The starting design is an 80-residue minibinder built largely of β-strands, and the modelling finds no dependable way for it to sit on its target, the translesion DNA synthesis-associated protein ImuA from Sutterella. All structures and binding outcomes described here are computed, not measured.

Target sequence: MSTAAVLSDFFTAALREARSERPASLASRIPALDELTEGGFPVNALTELFIPHAGIGEVRMLLPALASLKHVTWVLPCDSEAAPYAPALADAGLDLDRQLFSIPSTPEEAFWCAEQAAASGETSAVVVWLNPLVHGKDGAALARLDMAAHSTGTTIFLIRPSSMACTPSPAELRLMLRPGRSGTVHVRATRRGAFFDRTREADVSLEERPLVPAPRACRRKVQQALASARLSPAC

Starting binder sequence: MRKFTTKFKLKNGTLEITIEIPDDETDDIIENPPGAILTFELDDGTIEEEQVGDATAYKVNDKVYSVDIDGLNFTVPKEN

Structure prediction before any mutation:
């Protein structure tokens, strides 16, 4: 077994100094999660949320942070009826007039929509549900999203199936979610970067009101609105 | 093999990250690219060098690689 050759203390310190500007953090505004992640979600970067199934709390985990942002673009699951429920978004403090929704037909379209939204520089955050692509090409697509996030100052949240958690990714924060004790979500957080080696875990309470999936008729109206051009027409 | 480098001016000197990618490489994720080397030139002219044994390069586009070393990510341009 190769222990990937451990860098000397000298070069470890040099690499960390080269990245010592701590990226700004977007507080999750969930105290246990902010403690677990040492300040919340990295801004202008990728955060992955690995879920075993839809509706475990992945959207509810994000809503308090997203309410502090001006514009959010949602790239919805291409084959799922799970979607953010508009009244729940409004109740969390999101301005529905500043939300853009994309309804991709394929995982490839989901990556494309997310990349275009982030590259536009017109949205504060992108929330995208990503199913697997052809093996090996997910990495390049993720690297493009990471580049877009850094270049335009966009924060990207990637909701991915747990089966993808073992694949390489440029994401600065990776959150593995699973059912926790009584009304909680168990979160295992792996953060890349200078001060972590690091997996940390905690049970996180998201308050005991799970998100309600949108009614099918409501989702159809959202899909129709998104198809009409709320997405940036540029690339 | 082509070499790609990036440099960082740090407190006590300059860190240079170098990777080598085969000319015919087609993969978008390149684990442990050959010739991944860290070089540090101290302000007094002393040079330290260490080969990296665990790096991942991501082919982002025609202009850059995104390189993960020791859990840290760096952008390495393809054009010198």

Step 1 makes L15A+N73D in the binder's second and eighth strands, where no contacts can be assigned without a settled pose. The variant is inferior by the score. It also fails to settle, so the interface offers no explanation, and the starting design remains the parent, the design on which the next substitutions are made.

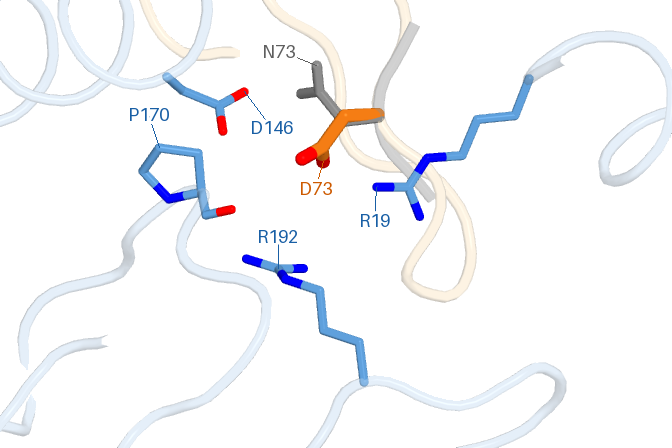
N73D near target R19, D146, P170 and R192, with the old side chain gray, the new one orange and target residues blue. Only one of the repeated predictions is pictured each time, with dashes for its possible hydrogen bonds; the description keeps to bonds found in a majority of the models.

Step 2 is D28N, which removes a charge from a binder loop with no known partner. The score is essentially unchanged. N28 makes no lasting contact with the target, and the substitution is not kept.

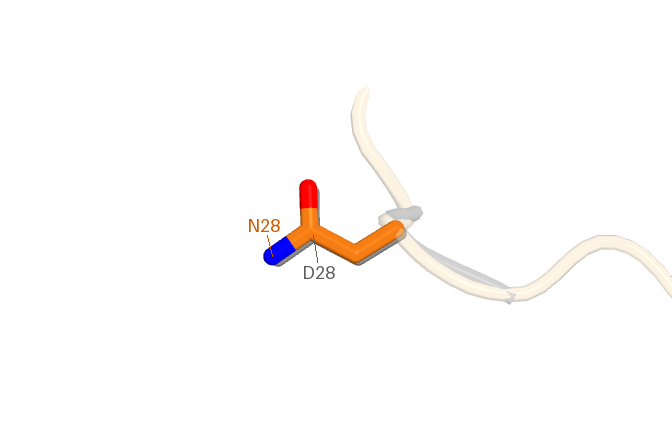
D28N, with the old binder overlaid on the new pose and no target residue close enough to draw.

In step 3, L15I+L38H replaces leucines in the binder's second and fourth strands, neither with assignable contacts. The pair is inferior to the parent. The pose is still uncertain, leaving the cost of either substitution unknown.

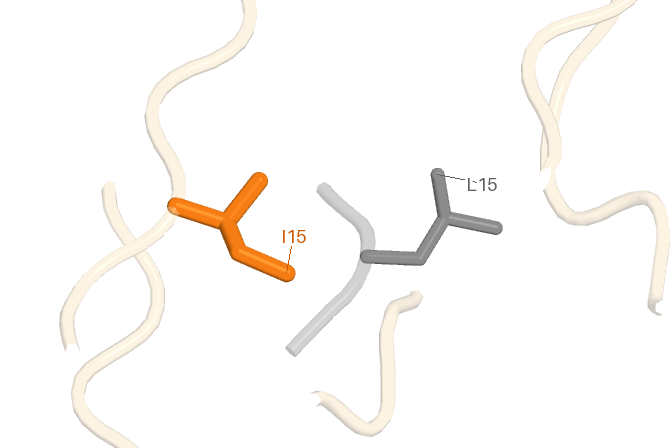
L15I, with the old binder superimposed on the new pose and no target residue in drawing range.

Step 4, D28N+L42V+D70N, neutralizes two loop aspartates and shortens a fourth-strand leucine on the same unplaced parent. By the score it is inferior, and again there is no reliable pose to interpret.

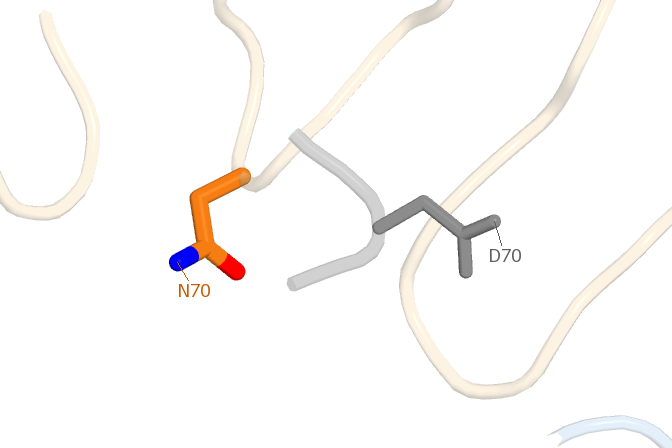
D70N, with the old binder laid over the new pose and no target residue near enough to show.

Step 5 brings F40Y+V64I to the binder's fourth and seventh strands, where the old residues have no established partners. The result is far superior by the score and becomes the parent. The binder now has a defined pose, with Y40 against F10, F11 and A14 of the target's N-terminal helix, while I64 has no consistent contact. A tyrosine could cover this hydrophobic patch while leaving its hydroxyl in water, but the step does not separate the two substitutions.

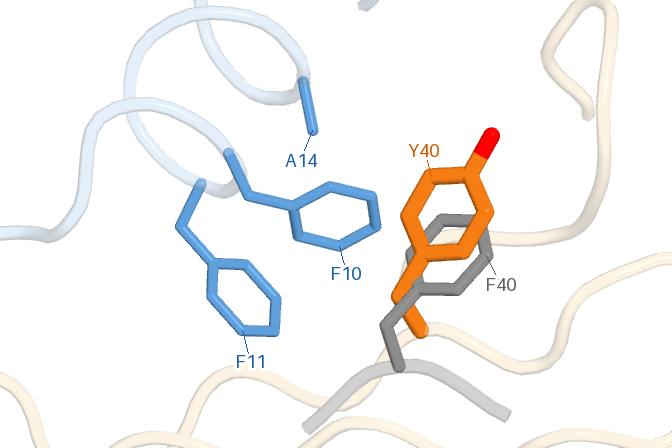
F40Y beside target F10, F11 and A14.

Step 6 is I29P+E49S+Y65I. In the parent, I29 rests on target K137, G139 and A140, E49 grazes target F11, and Y65 lies against target A143, D146 and M147, hydrogen bonding to D146. The variant is level with the parent and is set aside. P29 retains only G139, S49 still grazes F11, and I65 keeps A143 and M147 but loses D146. Gains elsewhere, including a salt bridge from binder D28 to target K137, may offset the losses.

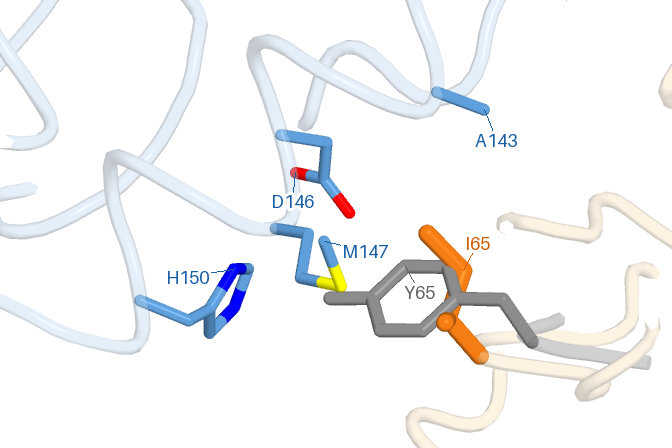
Y65I with target A143, D146, M147 and H150.

Step 7 combines K11R+L15F+D68Q. Binder K11 makes a backbone hydrogen bond to target E17, binder L15 packs against target F11, A14 and L15, and D68 lightly meets target P168, S169 and R191. The score hardly moves, so the parent stays. R11 preserves the bond, as expected for a backbone interaction, and Q68 bonds to the backbone of target S169. Binder F15 keeps the leucine's partners and adds target A18, suggesting room for a larger hydrophobic group.

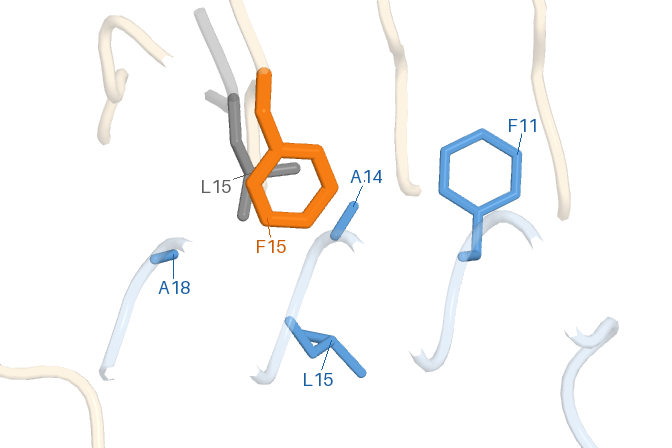
L15F among target F11, A14, L15 and A18.

Step 8, E49A+Y65F, trims the glutamate that brushes target F11 and removes the hydroxyl from the tyrosine on target A143, D146 and M147. This design is inferior by the score. A49 remains marginal, while F65 loses steady contact altogether. Losing the D146 hydrogen bond is an incomplete explanation, since step 6 tolerates that. Lost packing or the alanine may matter instead.

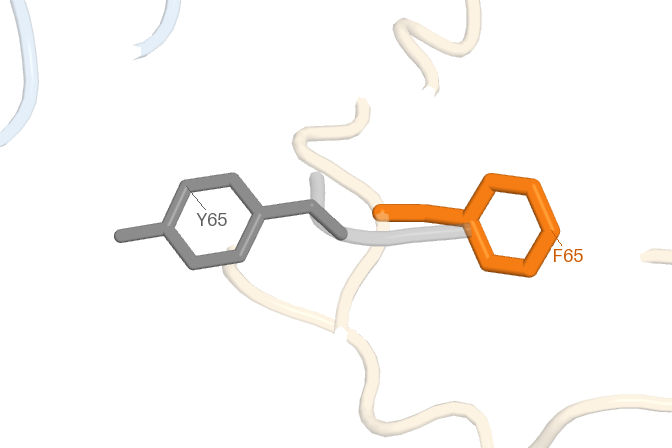
Y65F, with the old binder overlaid on the new pose and no target residue close enough to appear.

Step 9 makes the single substitution L15Q, at the binder leucine touching target F11, A14 and L15. The variant is far inferior, and the pose is no longer dependable. The likely cause is a polar amide placed against nonpolar side chains that offer it no hydrogen bonds. With the earlier alanine, isoleucine and phenylalanine variants, this suggests a need for hydrophobic bulk of suitable shape.

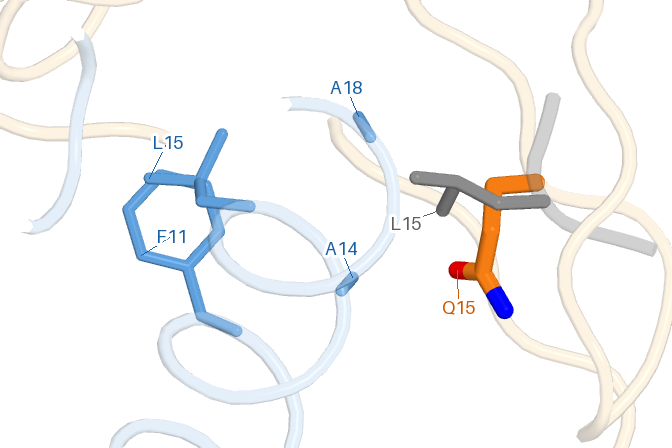
L15Q facing target F11, A14, L15 and A18.

In step 10, L10I+E49A changes a first-strand leucine lying on target A14, E17 and A18, along with the glutamate at the edge of target F11. By the score, it is far inferior to the parent. Both new residues keep the old partners, so the contacts do not explain the drop. Isoleucine's branch near the backbone may fit poorly, but E49A is now common to two inferior designs and cannot be cleared.

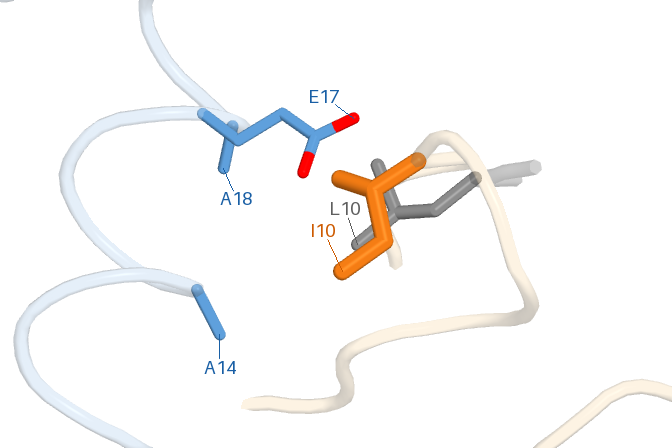
L10I against target A14, E17 and A18.

Step 11, F8I+Y65Q, replaces two binder aromatics: F8 on target A18, and Y65 on target A143, D146 and M147. This pair is far inferior by the score. I8 still reaches A18, Q65 keeps only M147, and binder N73 loses target P170. Reduced nonpolar coverage of both helices is a plausible cause, though the blame cannot be divided.

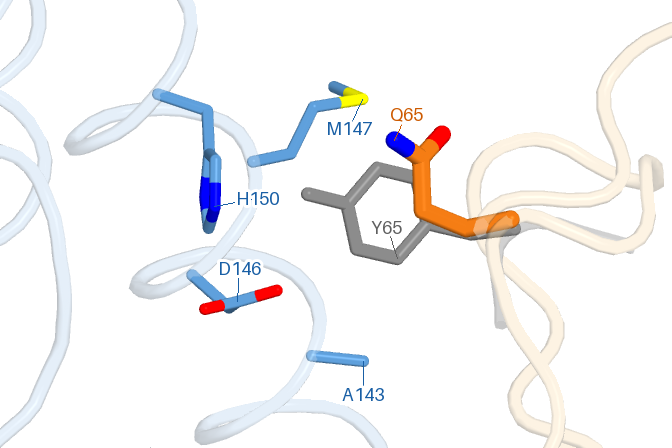
Y65Q near target A143, D146, M147 and H150.

Step 12 is N73F, at an eighth-strand asparagine that touches target P170 and makes a backbone hydrogen bond to target R19. The variant is superior by the score and takes over as the parent. F73 keeps that bond and spreads across target P168, S169 and P170, while binder G71 gains a backbone hydrogen bond to target R191. Proline rings are good partners for an aromatic face, which probably explains the gain from this lone substitution.

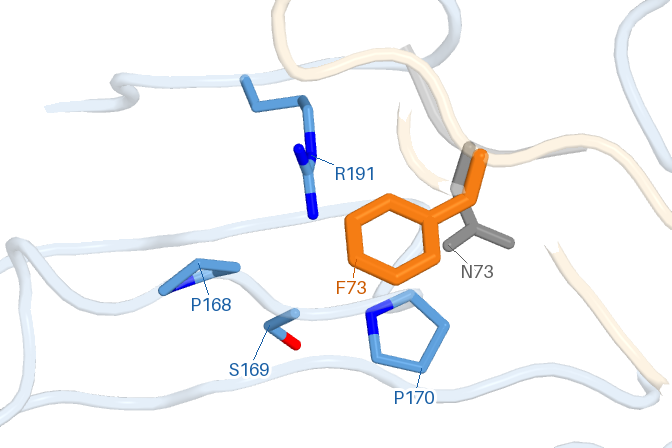
N73F beside target P168, S169, P170 and R191.

Step 13 makes L72E next door, where the leucine nestles among target L15, R16, A194 and F195. The outcome is far inferior by the score. E72 only skims target R19 and A194, and the bond from binder G71 to target R191 disappears. Despite the nearby arginines, this site appears to need nonpolar packing, which a carboxylate supplies poorly.

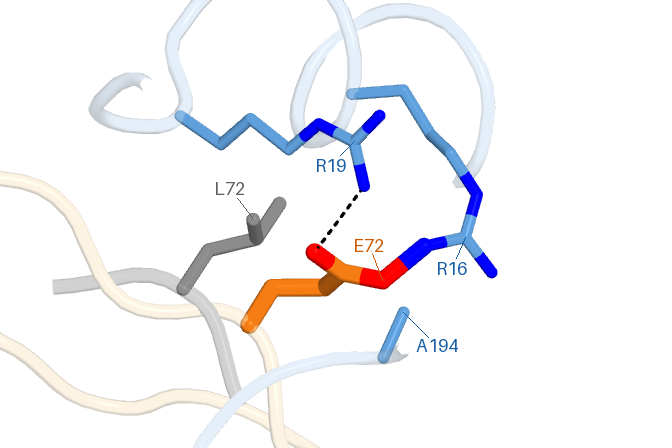
L72E with target R16, R19 and A194, the old binder overlaid on the new pose.

Step 14 is T18S+I29E+L72E. Binder T18 has no regular partner, I29 touches target K137 and A140, and L72 occupies the site just described. The combination is inferior to the parent. S18 stays out of contact, and E72 makes only glancing contacts. E29 keeps K137 and hydrogen bonds to the backbone of A140, and binder D27 forms a salt bridge with K137. These gains may explain why the loss is smaller than with L72E alone.

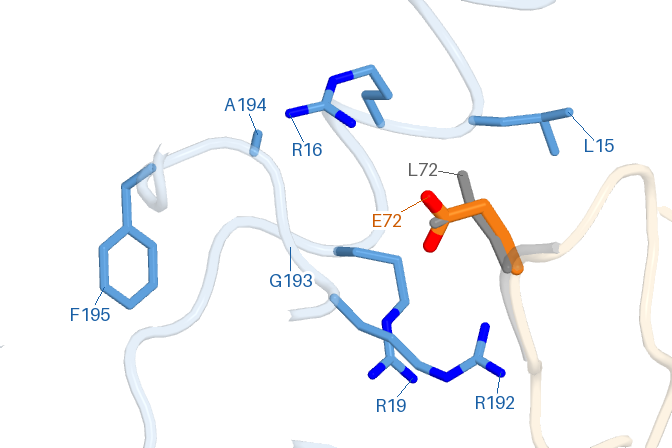
L72E amid target L15, R16, R19 and R192 through F195.

Step 15, D27E+I29E+L72E, makes the same substitutions for I29 and L72 and lengthens a loop aspartate that has no steady contact in the parent. It is inferior by the score. E27 finds no partner, and E29 bonds to the backbone of target G139 and A140. E72 now forms salt bridges with target R19 and R192, yet even these seem not to repay the leucine's lost packing.

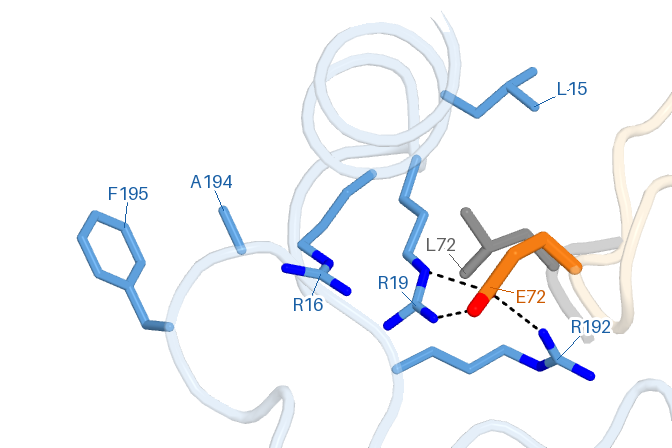
L72E surrounded by target L15, R16, R19, R192, A194 and F195.

Step 16 is L10F alone, enlarging the binder leucine on target A14, E17 and A18. The variant is far inferior, and no trustworthy pose remains. With two small alanines beneath it, this position probably lies close to the helix and is sensitive to shape, which would also fit the isoleucine result.

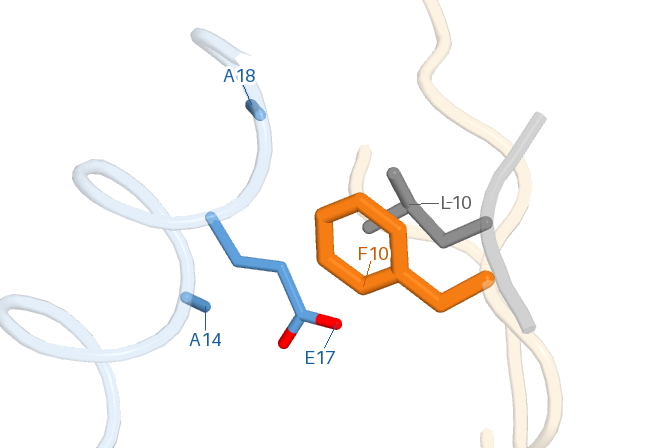
L10F over target A14, E17 and A18.

Step 17 makes I29E+G53S+P77Y. Binder I29 rests on target K137 and A140, loop residue G53 brushes target A5, and P77 has no stable contact. By the score the design is superior, and it becomes the parent. E29 packs against K137 and hydrogen bonds to the backbone of target D138, G139 and A140. These residues begin a helix, where free backbone NH groups suit a carboxylate. The D27–K137 salt bridge returns, S53 bonds to the backbone of target A4, and Y77 stays unengaged, while binder Y65 loses target D146. Capping the helix is a plausible source of the gain, but I29E is never tested alone.

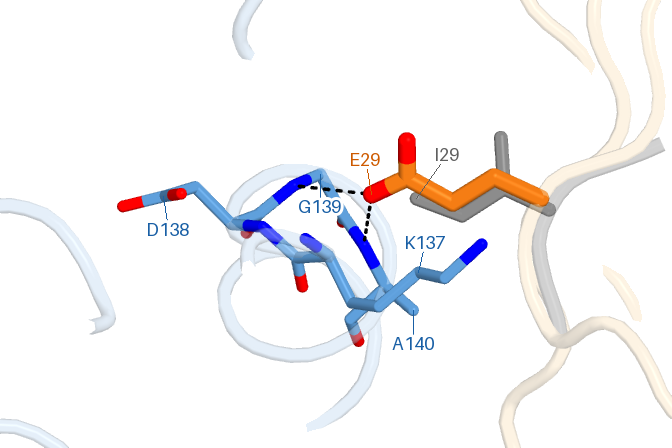
I29E with target K137, D138, G139 and A140.

Step 18, L10W+L72F, enlarges two binder leucines: L10 on target A14, E17 and A18, and L72, now on target L15, R16, R19 and F196. The pair is inferior by the score and is dropped. W10 reaches target F10 and A13 but loses A18, and F72 loses F196. Binder K11 also loses its bond to target E17, and binder L15 and Y40 shed contacts. The added bulk seems to disturb the fit along the helix, though either substitution could be responsible.

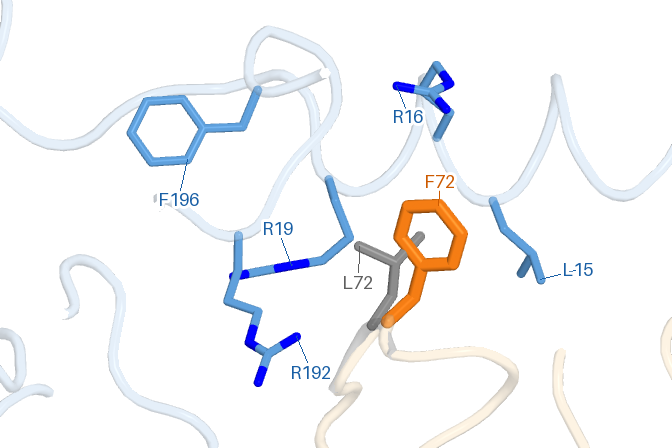
L72F among target L15, R16, R19, R192 and F196.

The best design overall comes from step 17 and carries I29E+F40Y+G53S+V64I+N73F+P77Y. It is far superior to the start by the score, and its predicted interface is confident.

Final binder sequence: MRKFTTKFKLKNGTLEITIEIPDDETDDEIENPPGAILTYELDDGTIEEEQVSDATAYKVNDKIYSVDIDGLFFTVYKEN

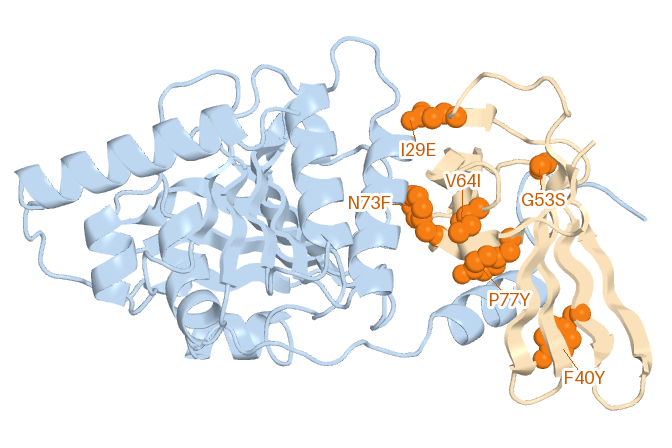
The final complex, with the target pale blue, the binder pale orange and side chains that differ from the start as orange spheres.

The predictions favor a binder that covers the target's N-terminal helix with closely fitted hydrophobic side chains. Binder F8, L10, L15, L38, Y40, I69, L72 and F74 supply most of this surface, with E48 and E50 alongside target F11. Leucine is preferred at binder positions 10 and 72, position 15 accepts leucine or phenylalanine, and tyrosine at 40 accompanies the arrival of a defined pose.

Beyond that helix, the predictions favor an aromatic ring at binder position 73, against target P168 to P170; this is the only gain traced to a single substitution. Less directly, they support glutamate at 29 to cap the helix starting at target D138, aspartate at 27 beside target K137, and serine at 53 near target A4. Binder Y58, V60 and I64 cover the stretch from target G139 to M147.

The changes predicted to weaken binding most clearly are a polar side chain at binder position 15, an aromatic ring at 10 and a carboxylate at 72, even one that can reach the target's arginines. L10I, E49A, F8I, Y65F and Y65Q also call for caution, although each is seen only in combination.